Biochemist: A tryptophan sits among the aromatic residues on the strands of our target, a cold-shock domain (CSD) protein. How does a nanobody fit against it?

The target is MADREVGTVKWFNDAKGYGFIQRDSGPDVFVHYRAIRGEGHRSLVEGQKVEFSVIQGQKGLQAEDVAKV

The starting nanobody, numbered sequentially along its chain, is DVQLVESGGGLVQPGGSLRLSCAASGRTDSIFFMGWFRQAPGKAREFVVAISNYGDKMDAVSLEGRFTISRDNAKNTVYLQINSLRPEDTAVYYCASGLLSGDGFPWELEAYAYWGQGTLVTVSS

Folding the sequences together gives this model.
């Protein structure tokens, strides 16, 4: 199965629609609002625990399928 | 307003290294991202690396990790360390700042409000 990690939202800017997730180990990972699981207003807040997968994107590491936990 | 001054460009041999500096002054409290772009002759300006106010770094994967951004907050200065230089890295390198109030992603030219004049890096084979 795809590897899932748990991390903590470092920051997320609602107006820009993106932010970064702090991982237990490894570099911080970029998160775009479209990667957040759900519908409607998809956003995160600093300190939110999330579960996600990490891929290597063209501009660095990206979070996919981000679920609030 | 923000003023940006790049320095450190020059002539280097293939395989060499170079460190560029970008000193920011003025309304530096308005900055959200600092980034480096480059423009080779006859080409469009392209994203190299960026660093956020929170220390998050982003880089163009096509550059194979040879370009590293760092920041000295006490000096309002960002640095670009360029390793394993190749002739295709020959370009004018620009420092840019994106504002807290701005739109766009750190890899987009349009996300940056202020630009330096550029510093030339020449890699001769």
């Amino acid at each position: 199965m795809a590897d899932r990690e748990v991390g903590t939202v470092k920051w997320f800017n609602d107006a820009k629609g993106y932010g970064f997730i702090q991982r237990d180990s490894g570099p911080d990972v970029f998160v775009h609002y479209r990667a957040i699981r759900g519908e409607g207003h998809r956003s995160l807040v600093e300190g939110q625990k999330v579960e996600f997968s990490v891929i290597q994107g063209q501009k660095g590491l990206q979070a996919e399928d981000v679920a609030k936990v | 307003d923000v003023q940006l001054v790049e320095s450190g460009g020059g002539l280097v041999q293939p395989g060499g290294s170079l460190r560029l500096s970008c000193a920011a002054s003025g309304r530096t409290d308005s900055i959200f991202f600092m980034g480096w772009f480059r423009q080779a002759p006859g080409k469009a300006r392209e994203f190299v690396v960026a660093i956020s106010n929170y220390g998050d770094k982003m880089d163009a994967v096509s550059l194979e990790g040879r370009f590293t951004i760092s920041r000295d907050n006490a000096k309002n200065t960002v640095y670009l360390q360029i390793n394993s230089l190749r002739p295709e890295d020959t370009a004018v390198y620009y420092c840019a700042s994106g504002l807290l109030s701005g739109d766009g992603f750190p890899w987009e030219l349009e996300a940056y409000a202020y630009w330096g004049q550029g510093t030339l890096v020449t890699v001769s084979s």

Structural biologist: That tryptophan, W11, meets the binder's CDR1 and CDR2, while CDR3 covers the target's Y18, F30 and H32. All structures and outcomes here are computed, so real binding may differ.

Biochemist: What does the first step, F32L in CDR1 with Y54E in CDR2, do?

Structural biologist: Predicted affinity is about unchanged, so neither mutation stays. L32 keeps the target's K16 but loses W11. E54, like the tyrosine, touches W11 and makes a backbone hydrogen bond with target K10. New backbone bonds from binder D59 to target K59 and G60 bring no net gain.

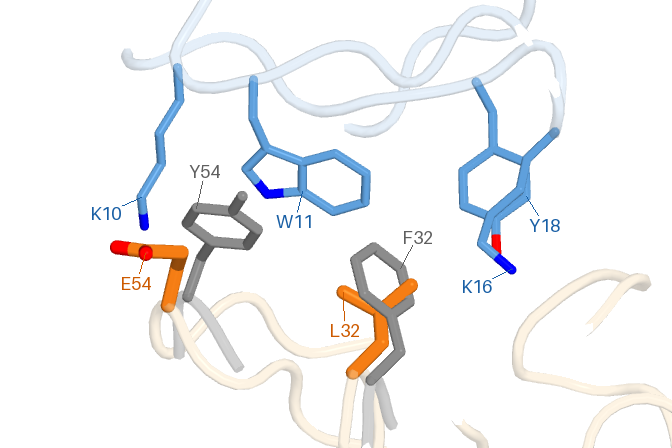
F32L and Y54E near target K10, W11 and K16, with old side chains gray, new ones orange and target residues blue. Throughout, dashed lines are the polar contacts of just the one model drawn; a bond that most other predictions lack is treated as absent in the text.

Biochemist: And G104Y with P106H, in CDR3?

Structural biologist: The pair is predicted to diminish binding sharply, leaving no reliable pose. G104 has a backbone hydrogen bond with the target's Y18, and P106 rests against that ring. Either replacement could disturb the loop's shape.

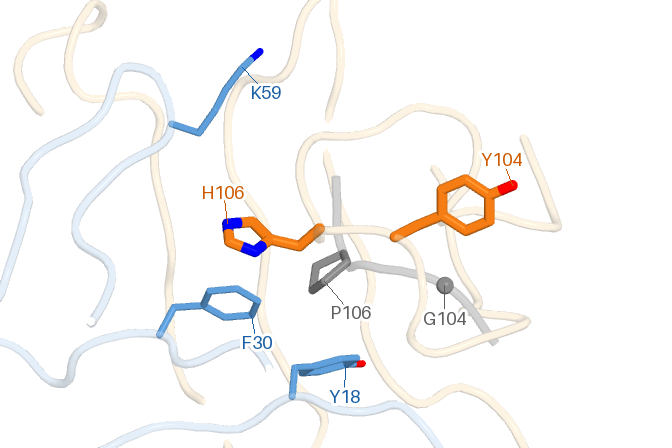
G104Y and P106H with target Y18, F30 and K59.

Biochemist: What about G98L, also in CDR3?

Structural biologist: It is predicted to boost binding and becomes the running best. The glycine has no steady contact, and leucine only grazes target K16. However, binder F32 now reaches target Y18, and binder M58 reaches target K59, so leucine may help by settling the loops.

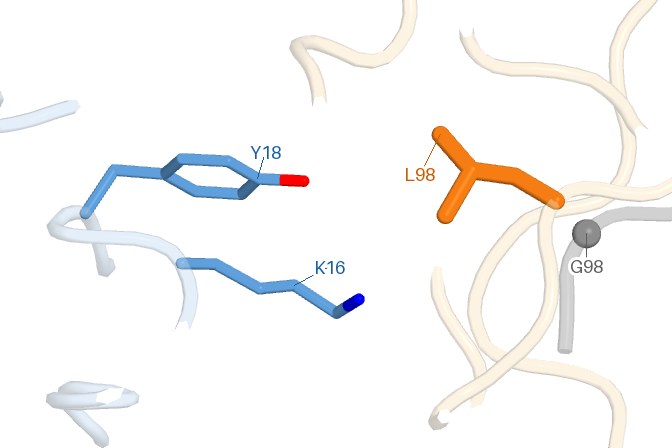
G98L beside target K16 and Y18.

Biochemist: How do S52N in CDR2 and G104S fare?

Structural biologist: Predicted affinity is far lower, with no trustworthy pose. In the running best, S52 brushes target W11 and G104 bonds to target Y18. Even serine might crowd the glycine's place, but the two effects cannot be separated.

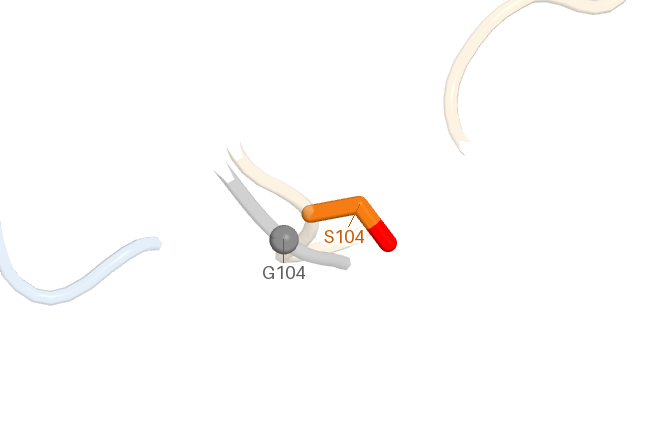
G104S, with no target residue near enough to draw.

Biochemist: Then D56W, in CDR2?

Structural biologist: This is predicted to weaken binding greatly, and no dependable pose emerges. The aspartate forms a salt bridge with target K10, hydrogen-bonds to W11 and lies against F20. Tryptophan is probably too bulky for that space.

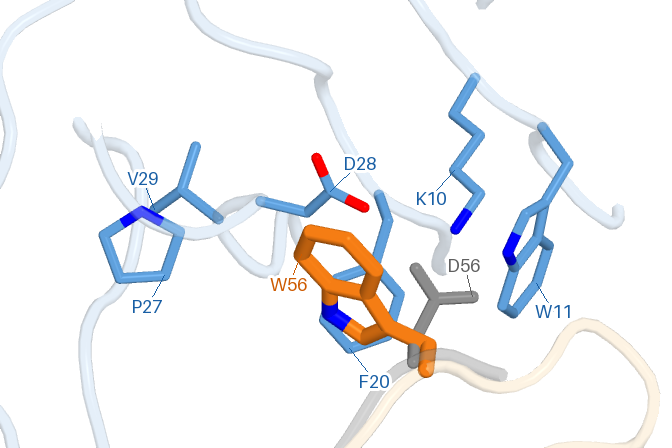
D56W laid onto the earlier design's pose, among target K10, W11, F20 and D28.

Biochemist: What happens with F32R?

Structural biologist: Predicted affinity is much lower, and the pose is uncertain. Phenylalanine nestles against the target's W11, K16 and Y18. Arginine would put a positive charge beside that lysine, a plausible source of trouble.

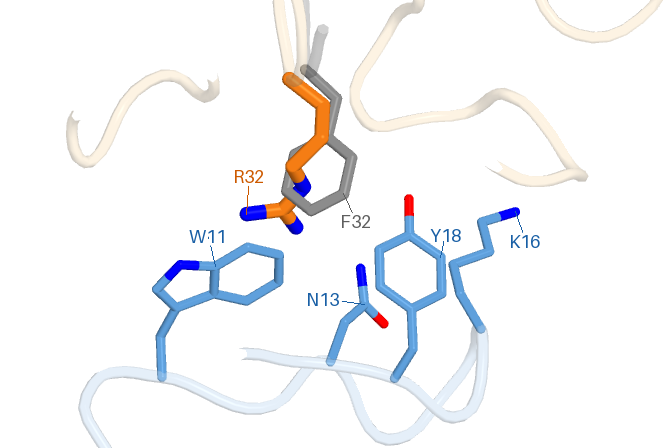
F32R near target W11, K16 and Y18.

Biochemist: And D56S?

Structural biologist: Predicted binding holds level, so aspartate stays. Serine gives up the salt bridge to target K10 but keeps W11 and F20. It also hydrogen-bonds to target D28, whose negative charge sits close to the aspartate's own. Relieving that repulsion may offset the lost bridge.

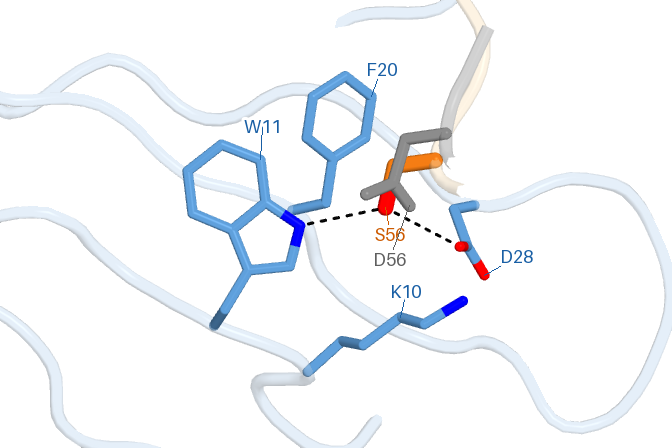
D56S among target K10, W11, F20 and D28.

Biochemist: What does Y54W do?

Structural biologist: It leaves predicted affinity much the same and is not kept. The larger ring still leans on target W11, and the backbone bond with K10 persists.

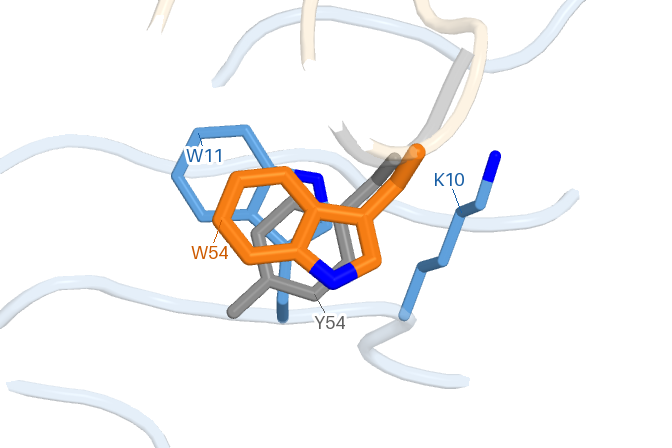
Y54W beside target K10 and W11.

Biochemist: How about G104F?

Structural biologist: It is predicted to diminish binding severely. The backbone bond to target Y18 disappears, and phenylalanine hardly reaches that ring. This lone mutation suggests the loop needs glycine's small size or backbone freedom.

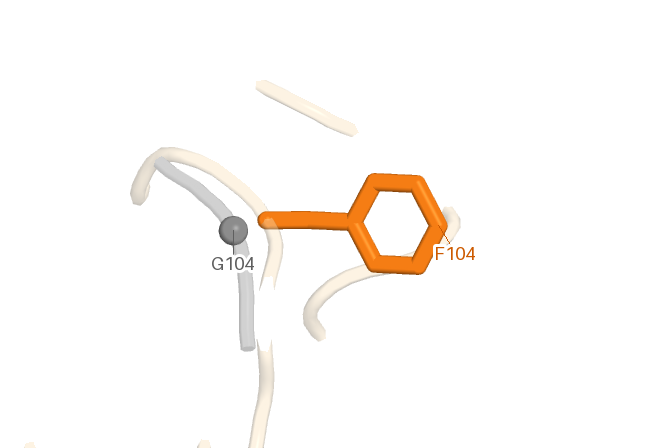
G104F, with no target residue within drawing range.

Biochemist: And G102K, nearby in CDR3?

Structural biologist: Predicted affinity scarcely moves, so glycine remains. Lysine preserves the hydrogen bond with target K16, which uses the backbone and apparently leaves room for a side chain.

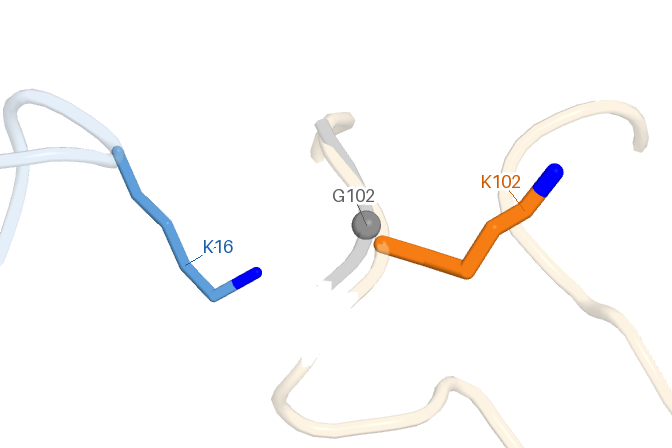
G102K next to target K16.

Biochemist: What comes of F33I in CDR1 with G104Y?

Structural biologist: Together they are predicted to weaken binding drastically, with no credible pose. They replace a ring touching the target's W11 and Y18, and the glycine bonded to Y18. Given G104F, losing the glycine could be enough.

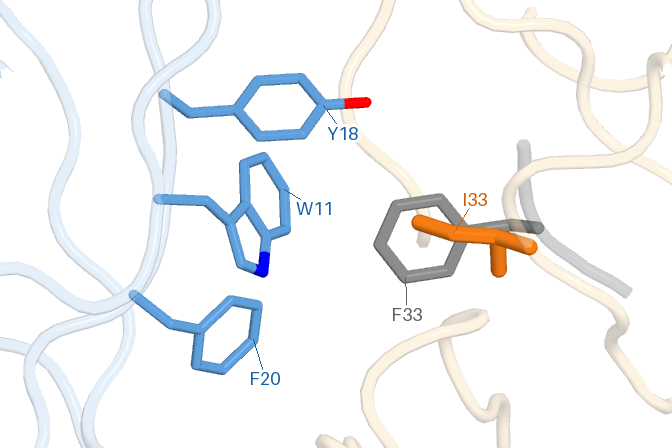
F33I near target W11, Y18 and F20.

Biochemist: And F32L with F33I?

Structural biologist: Predicted affinity is essentially unchanged, and the running best stands. L32 holds target W11 and K16, whereas I33 loses W11 and only skims Y18. Binder S101 gains a backbone bond to K16, but binder M58 leaves target F30 and K59. Gains and losses may cancel.

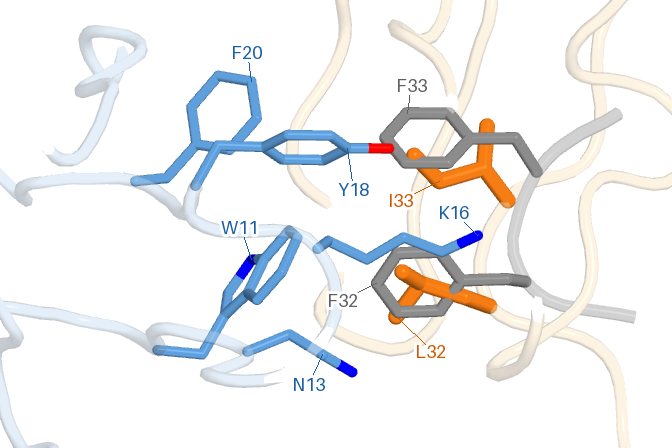
F32L and F33I with target W11, K16 and Y18.

Biochemist: What about Y54F?

Structural biologist: No real change in binding is predicted, so tyrosine stays. The contacts with target K10 and W11 survive, suggesting that the hydroxyl is dispensable.

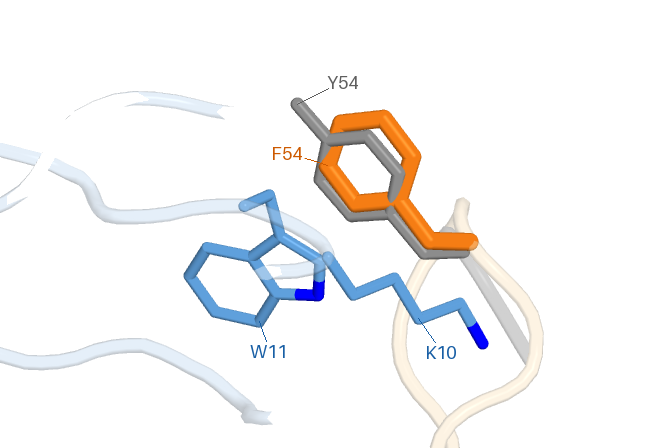
Y54F alongside target K10 and W11.

Biochemist: How do K57T in CDR2 and F105L in CDR3 fare?

Structural biologist: They are predicted to strengthen binding, and both enter the running best. Threonine, like lysine, just brushes target F20. Leucine keeps target Y18 but gives up phenylalanine's contacts with F30 and H32. The contacts don't explain the gain, and neither mutation can take sole credit.

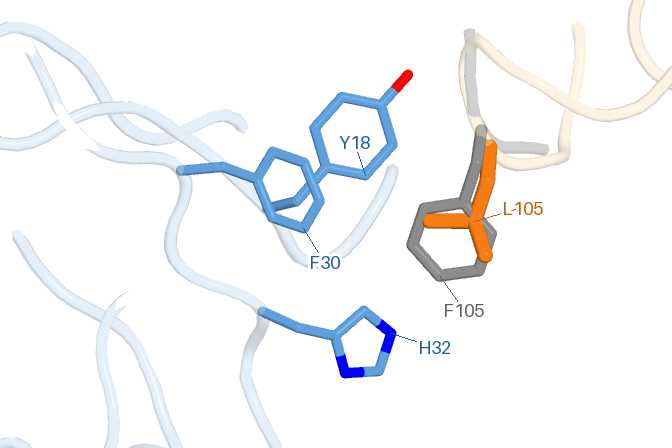
F105L with target Y18, F30 and H32.

Biochemist: And Y54D?

Structural biologist: Predicted affinity is lower, so it is dropped. Aspartate still touches target W11, but the backbone bond with K10 goes. Glutamate keeps that bond in the first step, so I suspect the shorter side chain more than the charge.

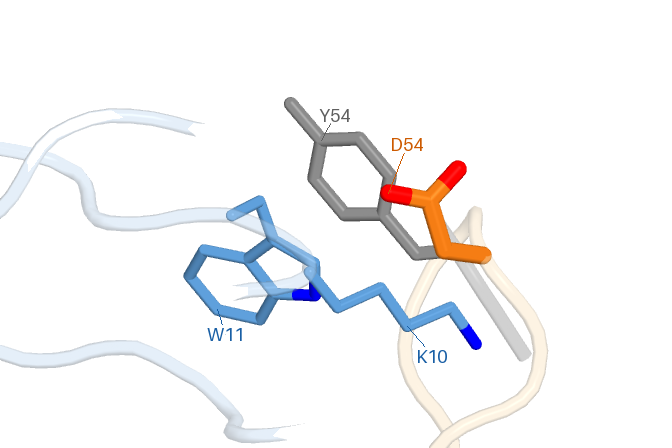
Y54D close to target K10 and W11.

Biochemist: What does F32L do by itself?

Structural biologist: It is predicted to boost binding and joins the running best. Leucine retains target W11 and K16 while releasing Y18, and a backbone bond to K16 shifts from binder L100 to S101. The smaller side chain may let CDR3 sit better. Its earlier partners might mask this benefit, though the background differs too.

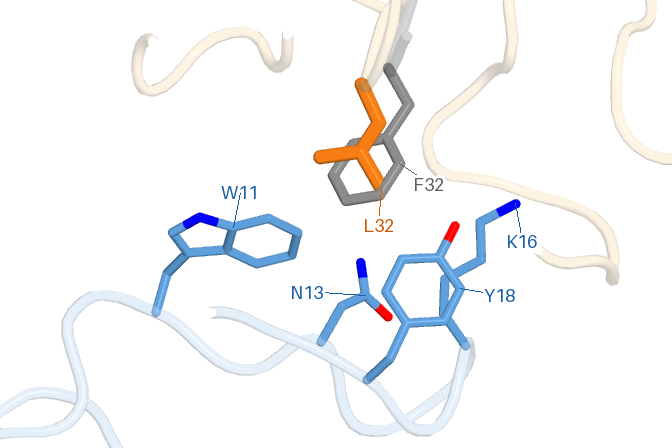
F32L among target W11, N13, K16 and Y18.

Biochemist: And F33Q with G102R?

Structural biologist: Predicted affinity is far lower, no convincing pose forms, and neither is kept. F33 lies against target W11 and Y18, and G102 bonds to K16. Since lysine is tolerated at 102, polar glutamine between the rings is the likelier cause, though arginine may contribute.

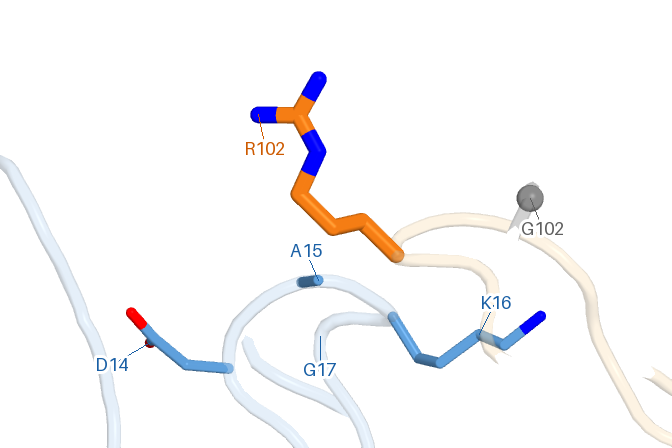
G102R laid onto the earlier design's pose, near target D14, A15, K16 and G17.

Biochemist: Which design comes out best overall?

Structural biologist: The one carrying F32L, K57T, G98L and F105L. Its predicted affinity is far higher than the starting nanobody's, with moderate confidence in the modelled interface.

Its sequence is DVQLVESGGGLVQPGGSLRLSCAASGRTDSILFMGWFRQAPGKAREFVVAISNYGDTMDAVSLEGRFTISRDNAKNTVYLQINSLRPEDTAVYYCASLLLSGDGLPWELEAYAYWGQGTLVTVSS

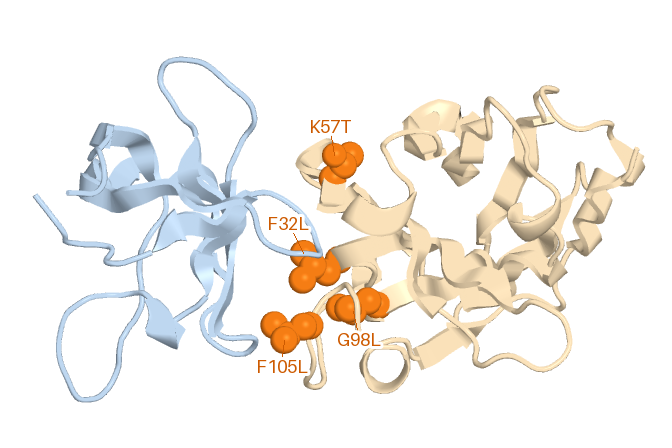
The final complex, with the target pale blue, the binder pale orange and side chains that differ from the start as orange spheres.

Biochemist: So what does this target want from a binder?

Structural biologist: The predictions favor hydrophobic cover for its exposed rings. Binder L32, F33 and an aromatic residue at 54 meet W11, while F33, L105 and P106 meet Y18. Binder M58 and W107 cover target F30 and K59, and framework F47 and V61 touch the target's loop around Q58 and K59.

They also favor leucine at 98, threonine at 57 paired with leucine at 105, and a small polar residue at 56, either aspartate or serine. CDR3 does best with glycine at 104 and its backbone bonded to target K16 and Y18. They disfavor arginine at 32, aspartate at 54, tryptophan at 56, replacing G104 and, less certainly, a polar residue at 33.